The target is an acyl carrier protein from Bacteroides. Its site combines a largely hydrophobic helical face with acidic loops.

Target sequence: MDIKCEIISVIARTLNVEESVITMEMAAGDIEQWDSMGNVAILTTIENELNVDFPVEDLFELNTVGSIVNKVIELKNV

Starting antibody Fv: VH: QITLKESGPTLVKPTQTLTLTCTFSGFSLSSSDVIISWIRQPPGKALEWLALILADDKTINNPSLKSRLTVTKDTSKNQVVLTMTNMDPVDTATYYCARYEDGIGFVYWGQGTLVTVSS VL: DIQMTQSPSSLSTSVGDRVTITCRASQGIYKFLAWYQQKPGKAPKLLIYEASKLQSGVASRFSGSGSGTDFTFTISSLQPEDVATYFCQQRSLLPFTFGQGTKLEIK

Predicted complex (target, then binder):
Amino acid sequence: MDIKCEIISVIARTLNVEESVITMEMAAGDIEQWDSMGNVAILTTIENELNVDFPVEDLFELNTVGSIVNKVIELKNV
Amino acid sequence: QITLKESGPTLVKPTQTLTLTCTFSGFSLSSSDVIISWIRQPPGKALEWLALILADDKTINNPSLKSRLTVTKDTSKNQVVLTMTNMDPVDTATYYCARYEDGIGFVYWGQGTLVTVSS
Amino acid sequence: DIQMTQSPSSLSTSVGDRVTITCRASQGIYKFLAWYQQKPGKAPKLLIYEASKLQSGVASRFSGSGSGTDFTFTISSLQPEDVATYFCQQRSLLPFTFGQGTKLEIK
Repeated sequence: MDIKCEIISVIARTLNVEESVITMEMAAGDIEQWDSMGNVAILTTIENELNVDFPVEDLFELNTVGSIVNKVIELKNV
Repeated sequence: QITLKESGPTLVKPTQTLTLTCTFSGFSLSSSDVIISWIRQPPGKALEWLALILADDKTINNPSLKSRLTVTKDTSKNQVVLTMTNMDPVDTATYYCARYEDGIGFVYWGQGTLVTVSS
Repeated sequence: DIQMTQSPSSLSTSVGDRVTITCRASQGIYKFLAWYQQKPGKAPKLLIYEASKLQSGVASRFSGSGSGTDFTFTISSLQPEDVATYFCQQRSLLPFTFGQGTKLEIK
């Protein structure tokens, strides 16, 4: 499963929505339960399952599906 | 009954380090899903969120103050501690600890403690 | 950071009057908005969460509405004990941010 698919799976499971409703342009605030603590839960789940460590500032800035996907790709290619 | 109480110095000189303790009763910090925050309010001004500590001890600091803040938890004493370095007169404020209830907001607050920073 | 702007900054009105306070977010926050009451020398008290839900133990004269960026807090009939500062707080994105408050007084 590629990184995009894995991240969509984490977001869908954390927010309890179907994967098919998630788009790359979606952001925190677009879906019920994607509030500040929901975003923290998404990012920490990604850290654990994909074995990456987000810089602390990402908790304040990574808030779209696309930005999260791009950041994980960046962290995996270092 | 859930209560939170802030304790620590009320007067600090510029450049000194502030240490504040929040003591809890009516619940245990070892319980899952407890989220504790520090929030301050300068006299006559808006509240400012400083930091939080999660049940698993992960901490998140406001980026505007991040290098100055440390939050720790002592579950044996049912306490959370805020340390804030390099205090300045603009940091004069009432400091609150509060428990964040997921999906709701800050439901339980301490009474607050006024910290004055002056020479 | 999501800036929360309240209007008005202060309000003086009579017992029994309807009070309306507004809060605007600098970006969409869905319904992730709370309203607090703060009396002098006291900690804030949560009144409304998720834009419109009444917190347990809060009088029914308090209500909230809105979504997205524009939110309204209402006291249907002002009582003497409602003299306080009222402010909104967003929980959509960290850092948590608060409005500057509206000071409510009785004429």

Numbering is sequential along each chain. The target's helices present S36, M37, V40, E47, V56, L59 and F60, while its loops supply A28 through E32, D35 and D53. All structures are computed, and every verdict on binding comes from a prediction rather than a measurement. Each step modifies the reference, the best design so far.

## Step 1: Light-chain 32

Light-chain F32->E replaces a ring lying against target G29, W34 and D35. Predicted affinity falls. The glutamate sits beside target D35, which loses its salt bridge to light-chain R91, so charge repulsion is a likely cause.

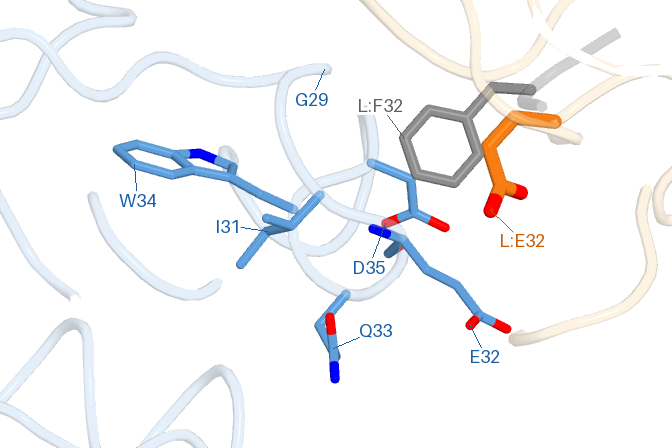
Light-chain F32->E near target G29, W34 and D35, with the old side chain gray, the new one orange and target residues blue. Each close-up shows one of several predicted models, with close polar atoms joined by dashes; the description keeps to bonds found in a majority of the models.

## Step 2: Light-chain 96

Light-chain F96->P removes a ring that grazes target S36 and M37. The variant is a poorer predicted binder. Proline keeps only a faint contact with M37 and may also distort CDR-L3.

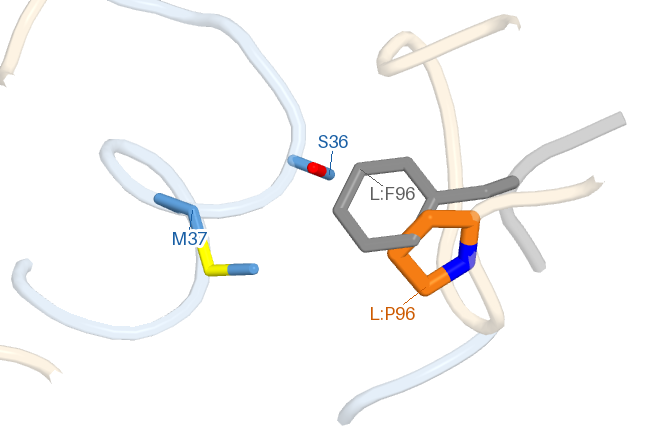
Light-chain F96->P beside target S36 and M37.

## Step 3: Heavy-chain 35 and 102

Heavy-chain I35->M/D102->L alters a contact with target M37 and removes an acid near target D35. Predicted affinity is far lower. No reliable pose emerges to explain the loss.

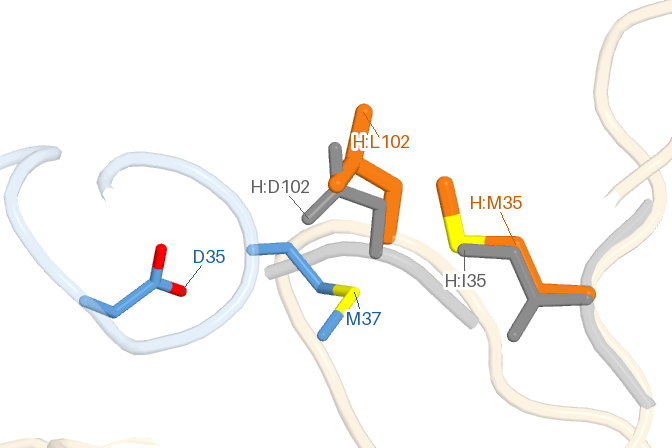
Heavy-chain I35->M/D102->L laid onto the earlier pose, with target D35 and M37.

## Step 4: Light-chain 92 and 96

In light-chain S92->G/F96->W, the old serine shares a backbone hydrogen bond with target S36, and the phenylalanine skims S36 and M37. Predicted affinity rises, and both changes enter the reference. Glycine keeps the backbone bond, while tryptophan rests on both target residues and hydrogen-bonds to S36. The indole plausibly fills this space better, though neither change is tested alone.

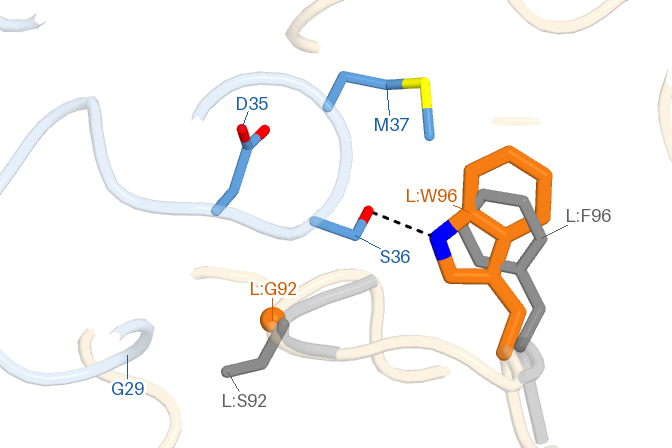
Light-chain S92->G/F96->W with target D35, S36 and M37.

## Step 5: Heavy-chain 52 and 54

Heavy-chain L52->W/L54->M replaces leucines just reaching target M37 and V40, respectively. Predicted affinity is about the same, so the reference stands. Tryptophan meets both residues, while methionine finds no lasting partner. Other binder residues lose contact with M37 and V40, perhaps cancelling the gain.

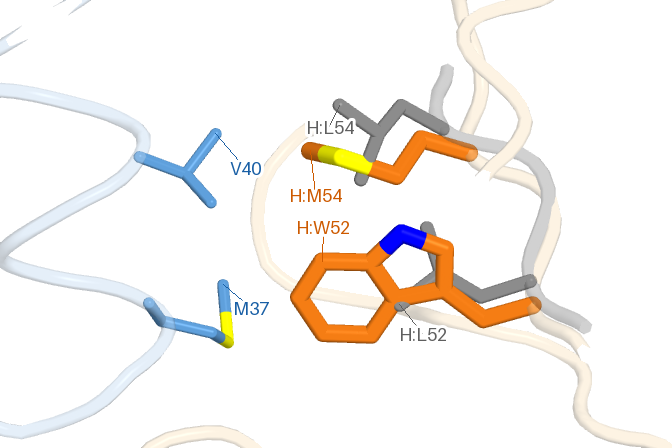
Heavy-chain L52->W/L54->M with target M37 and V40.

## Step 6: Heavy-chain 60, light-chain 29, 32 and 96

Heavy-chain I60->V alters a contact with target V40 and F60. Alongside it, light-chain I29->L/F32->I/W96->S replaces residues facing the target from G29 to M37. Predicted affinity falls sharply. Isoleucine covers less of the loop than the ring did, and serine loses S36 and M37. Lost aromatic surface may contribute.

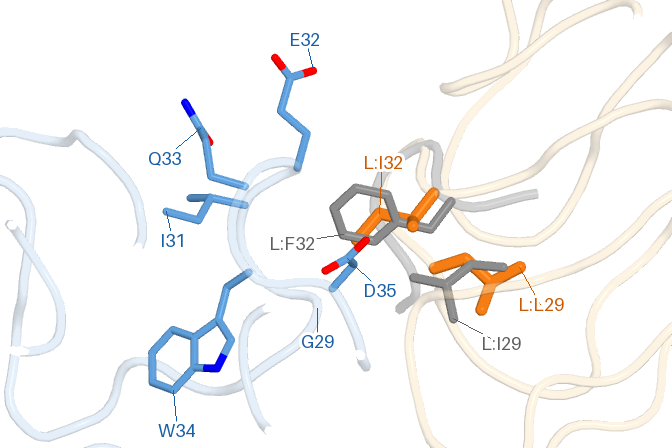
Light-chain I29->L/F32->I near target G29, E32 and D35.

## Step 7: Heavy-chain 60 and 100, light-chain 93 and 94

Heavy-chain I60->W/Y100->P replaces contacts with target V40, F60 and M37, while light-chain L93->Q/L94->W replaces contacts with A28, S36, M37 and F60. This is a much poorer predicted binder. Both tryptophans reach more residues, and glutamine hydrogen-bonds to target A28 and N63, but proline loses M37. Crowding or a distorted CDR-H3 could outweigh the additions.

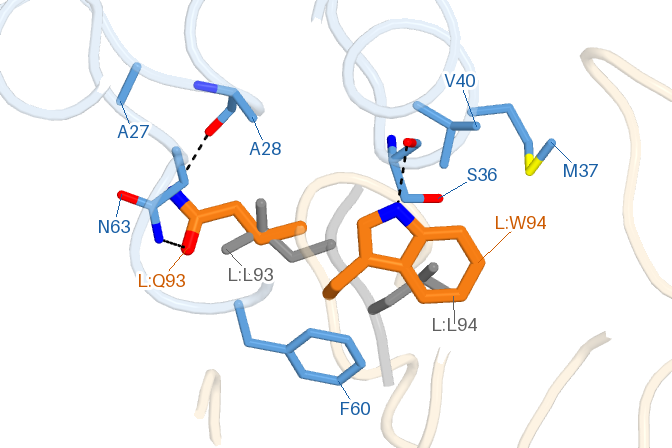
Light-chain L93->Q/L94->W with target A28, S36, F60 and N63.

## Step 8: Heavy-chain 60, light-chain 28, 30 and 91

Heavy-chain I60->L, at target V40 and F60, accompanies light-chain G28->N/Y30->I/R91->G. The old glycine and tyrosine border the target's G29 loop, and the arginine forms a salt bridge with D35. Predicted affinity is much lower. Backbone bonds to target S36 survive, but the D35 bridge and a bond to G29 disappear. A new bridge from light-chain K31 to target E32 apparently cannot compensate.

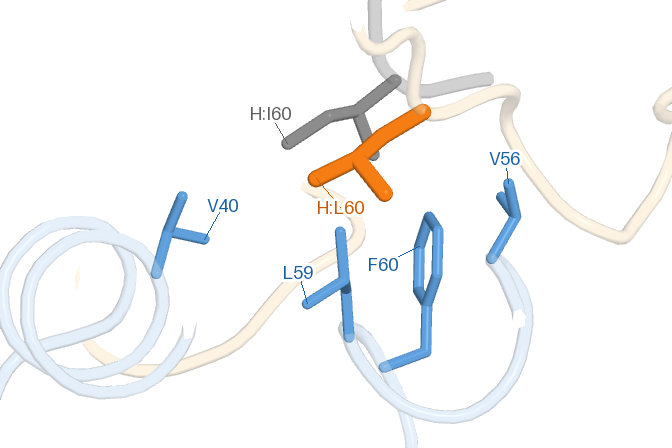
Heavy-chain I60->L with target V40, L59 and F60.

## Step 9: Light-chain 32

Light-chain F32->R puts a positive charge where the ring covers target G29 and E32 through D35. Predicted affinity falls steeply. The model cannot place the binder reliably, so the cause is unclear, but opposite charge alone seems insufficient here.

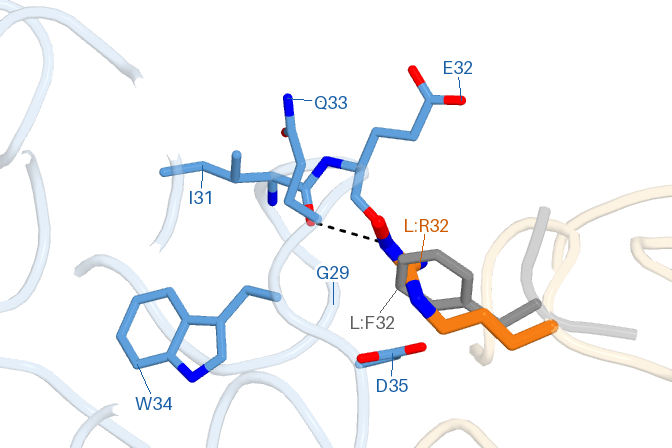
Light-chain F32->R with target E32, W34 and D35.

## Step 10: Light-chain 94

Light-chain L94->F enlarges a residue touching target S36, M37 and F60. The result is a better predicted binder and becomes the reference. The ring keeps S36 and F60 and trades M37 for V40, probably fitting the hydrophobic face more closely.

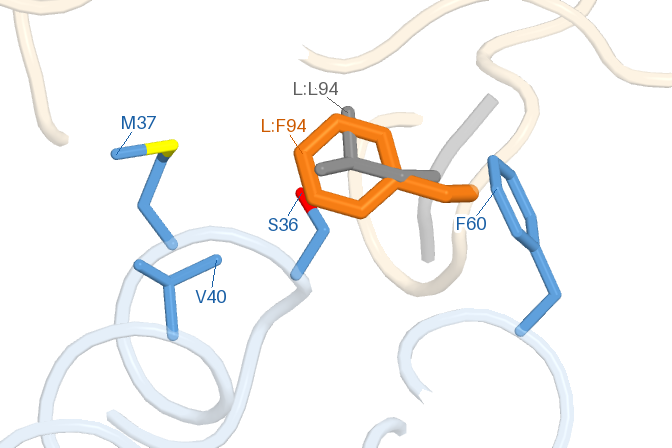
Light-chain L94->F among target S36, M37, V40 and F60.

## Step 11: Heavy-chain 100, light-chain 93

Heavy-chain Y100->N removes a ring brushing target D35 and M37, and light-chain L93->I reshapes a contact with target A28 and N63. Predicted affinity is far lower. Asparagine makes no stable contact, isoleucine loses N63, and light-chain F94 shifts from target V40 to M37. These modest differences do not fully explain the drop.

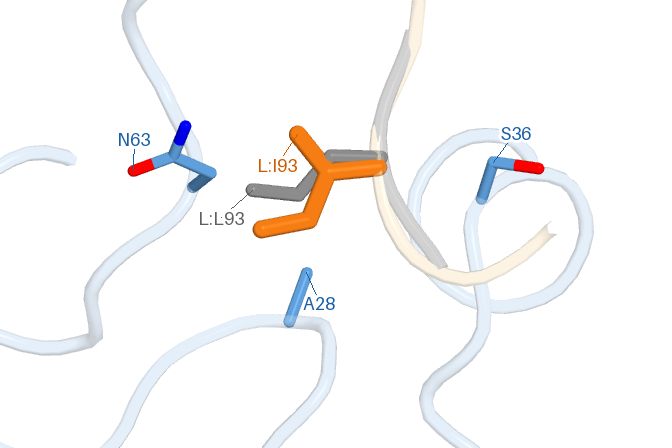
Light-chain L93->I with target A28, S36 and N63.

## Step 12: Light-chain 94

Light-chain F94->Y adds a hydroxyl to the ring against target S36, V40 and F60. Predicted affinity falls a long way. The ring's contacts persist and offer no explanation, although burying an unpaired hydroxyl could be costly.

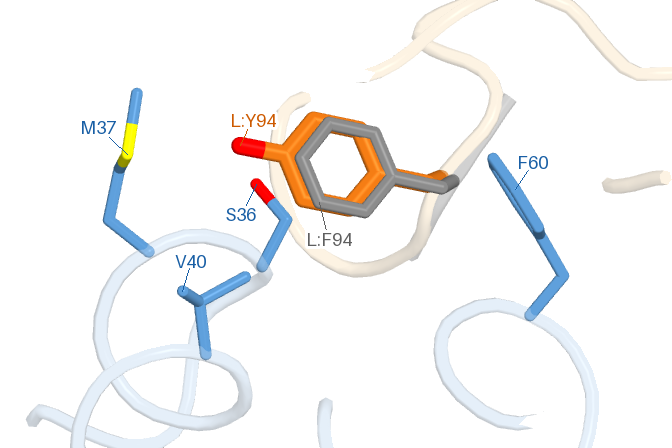
Light-chain F94->Y with target S36, V40 and F60.

## Step 13: Light-chain 30 and 92 to 94

Light-chain Y30->F/G92->A/L93->E/F94->Y alters contacts with target G29, S36, A28 and F60, respectively, among others. It gives a far poorer predicted binder, with no dependable pose. Tyrosine 94 is already unfavorable alone, and the other contributions are unknown.

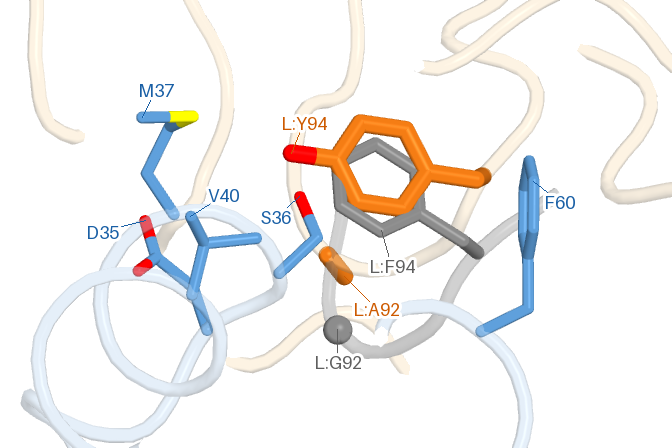
Light-chain G92->A/F94->Y with target S36, V40 and F60.

## Step 14: Heavy-chain 56 and 59, light-chain 32 and 91

Heavy-chain D56->N/T59->W replaces an acid with no regular partner and a threonine grazing target V56. Light-chain F32->R/R91->D replaces the ring on the acidic loop and the arginine bridging to target D35. Predicted affinity is higher, and all four changes carry forward.

Heavy-chain W59 now lies against target V56, and heavy-chain K58 gains a salt bridge to target D53. The new light-chain residues make only faint target contacts. Arginine 32 is very unfavorable in step 9, so its surroundings probably matter: it may tolerate aspartate at light-chain 91 better than a second arginine.

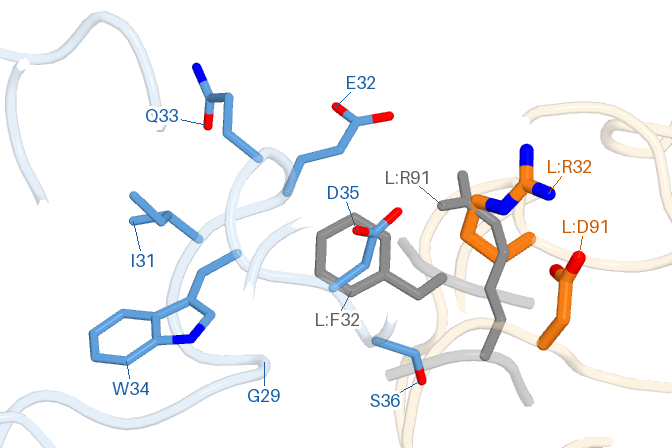
Light-chain F32->R/R91->D with target E32, D35 and S36.

## Step 15: Light-chain 96

Light-chain W96->N removes the indole that covers target S36 and M37 and hydrogen-bonds to S36. Predicted affinity is lower. Asparagine scarcely reaches S36, suggesting that this position needs size as well as a hydrogen-bond donor.

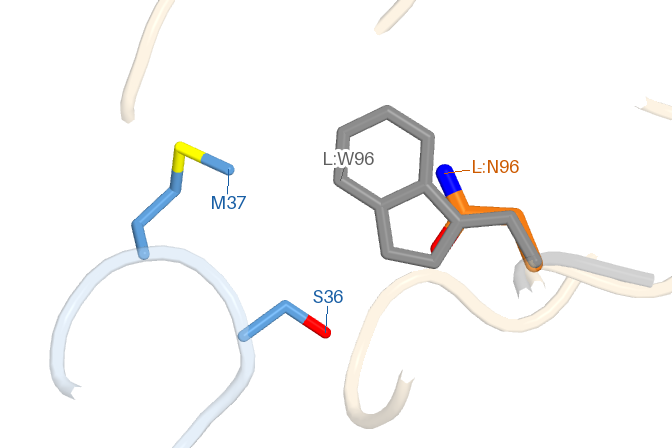
Light-chain W96->N beside target S36 and M37.

## Step 16: Heavy-chain 34 and 59

Heavy-chain V34->A/W59->T trims a valine with no consistent target contact and removes the ring on target V56. Predicted affinity is essentially unchanged, and the reference is kept. Threonine only brushes target V56 and L59, so the tryptophan seems dispensable.

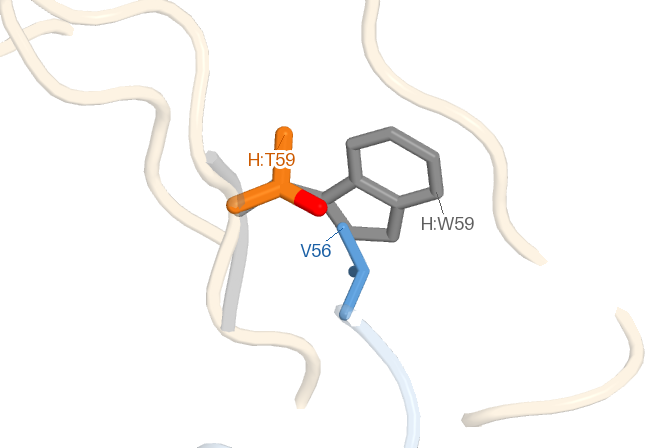
Heavy-chain W59->T beside target V56.

## Step 17: Heavy-chain 58, light-chain 94

Heavy-chain K58->E reverses a charge paired with target E47 and D53, while light-chain F94->H replaces the ring on target S36, V40 and F60. Predicted affinity falls sharply. Both salt bridges vanish, glutamate faces E47, and histidine retains only S36. Repulsion and lost hydrophobic contact probably both contribute.

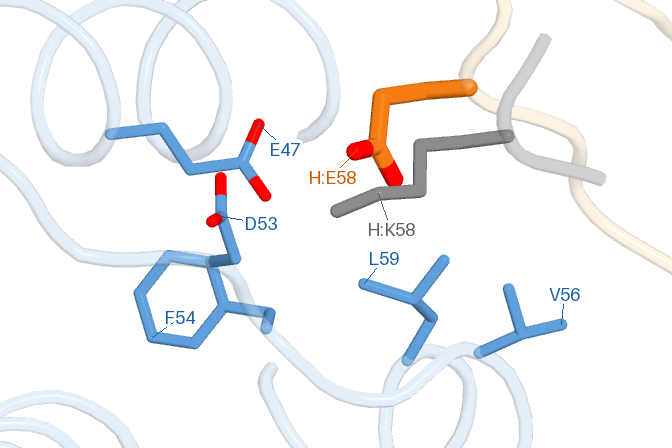
Heavy-chain K58->E with target E47, D53 and F54.

## What the target wants

The best design comes from step 14 and is a far better predicted binder than the start. It carries heavy-chain D56->N/T59->W and light-chain F32->R/R91->D/S92->G/L94->F/F96->W.

Final design: VH: QITLKESGPTLVKPTQTLTLTCTFSGFSLSSSDVIISWIRQPPGKALEWLALILANDKWINNPSLKSRLTVTKDTSKNQVVLTMTNMDPVDTATYYCARYEDGIGFVYWGQGTLVTVSS VL: DIQMTQSPSSLSTSVGDRVTITCRASQGIYKRLAWYQQKPGKAPKLLIYEASKLQSGVASRFSGSGSGTDFTFTISSLQPEDVATYFCQQDGLFPWTFGQGTKLEIK

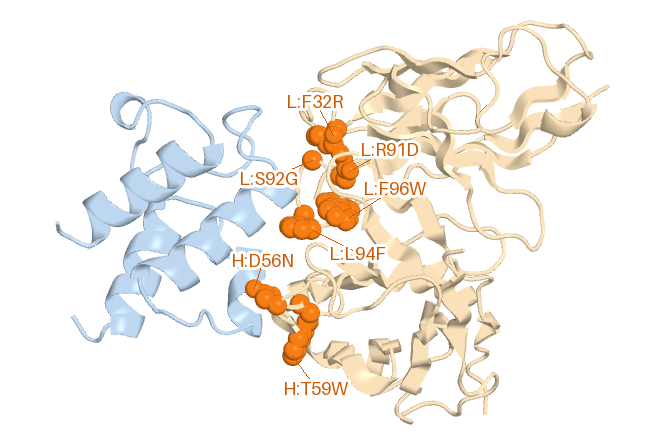
The final complex, with the target pale blue, the binder pale orange and side chains that differ from the start as orange spheres.

The predictions favor a CDR-L3 that holds target S36 through backbone hydrogen bonds from light-chain 92 to 94. The clearest side-chain preferences are phenylalanine at light-chain 94, against target V40 and F60, and tryptophan at light-chain 96, against S36 and M37.

Around this core, the best model places heavy-chain I35 and Y100 on target M37, and hydrophobic heavy-chain I60 on target L59 and F60. Positively charged heavy-chain K58 pairs with target E47 and D53. These residues look worth keeping, although none is tested alone.

The predictions disfavor tyrosine, and possibly histidine, at light-chain 94, small residues at light-chain 96, and probably an acid at heavy-chain 58. They also disfavor a charge introduced alone at light-chain 32. Arginine there is favored only in a combination that includes aspartate at light-chain 91, so those positions are best considered together.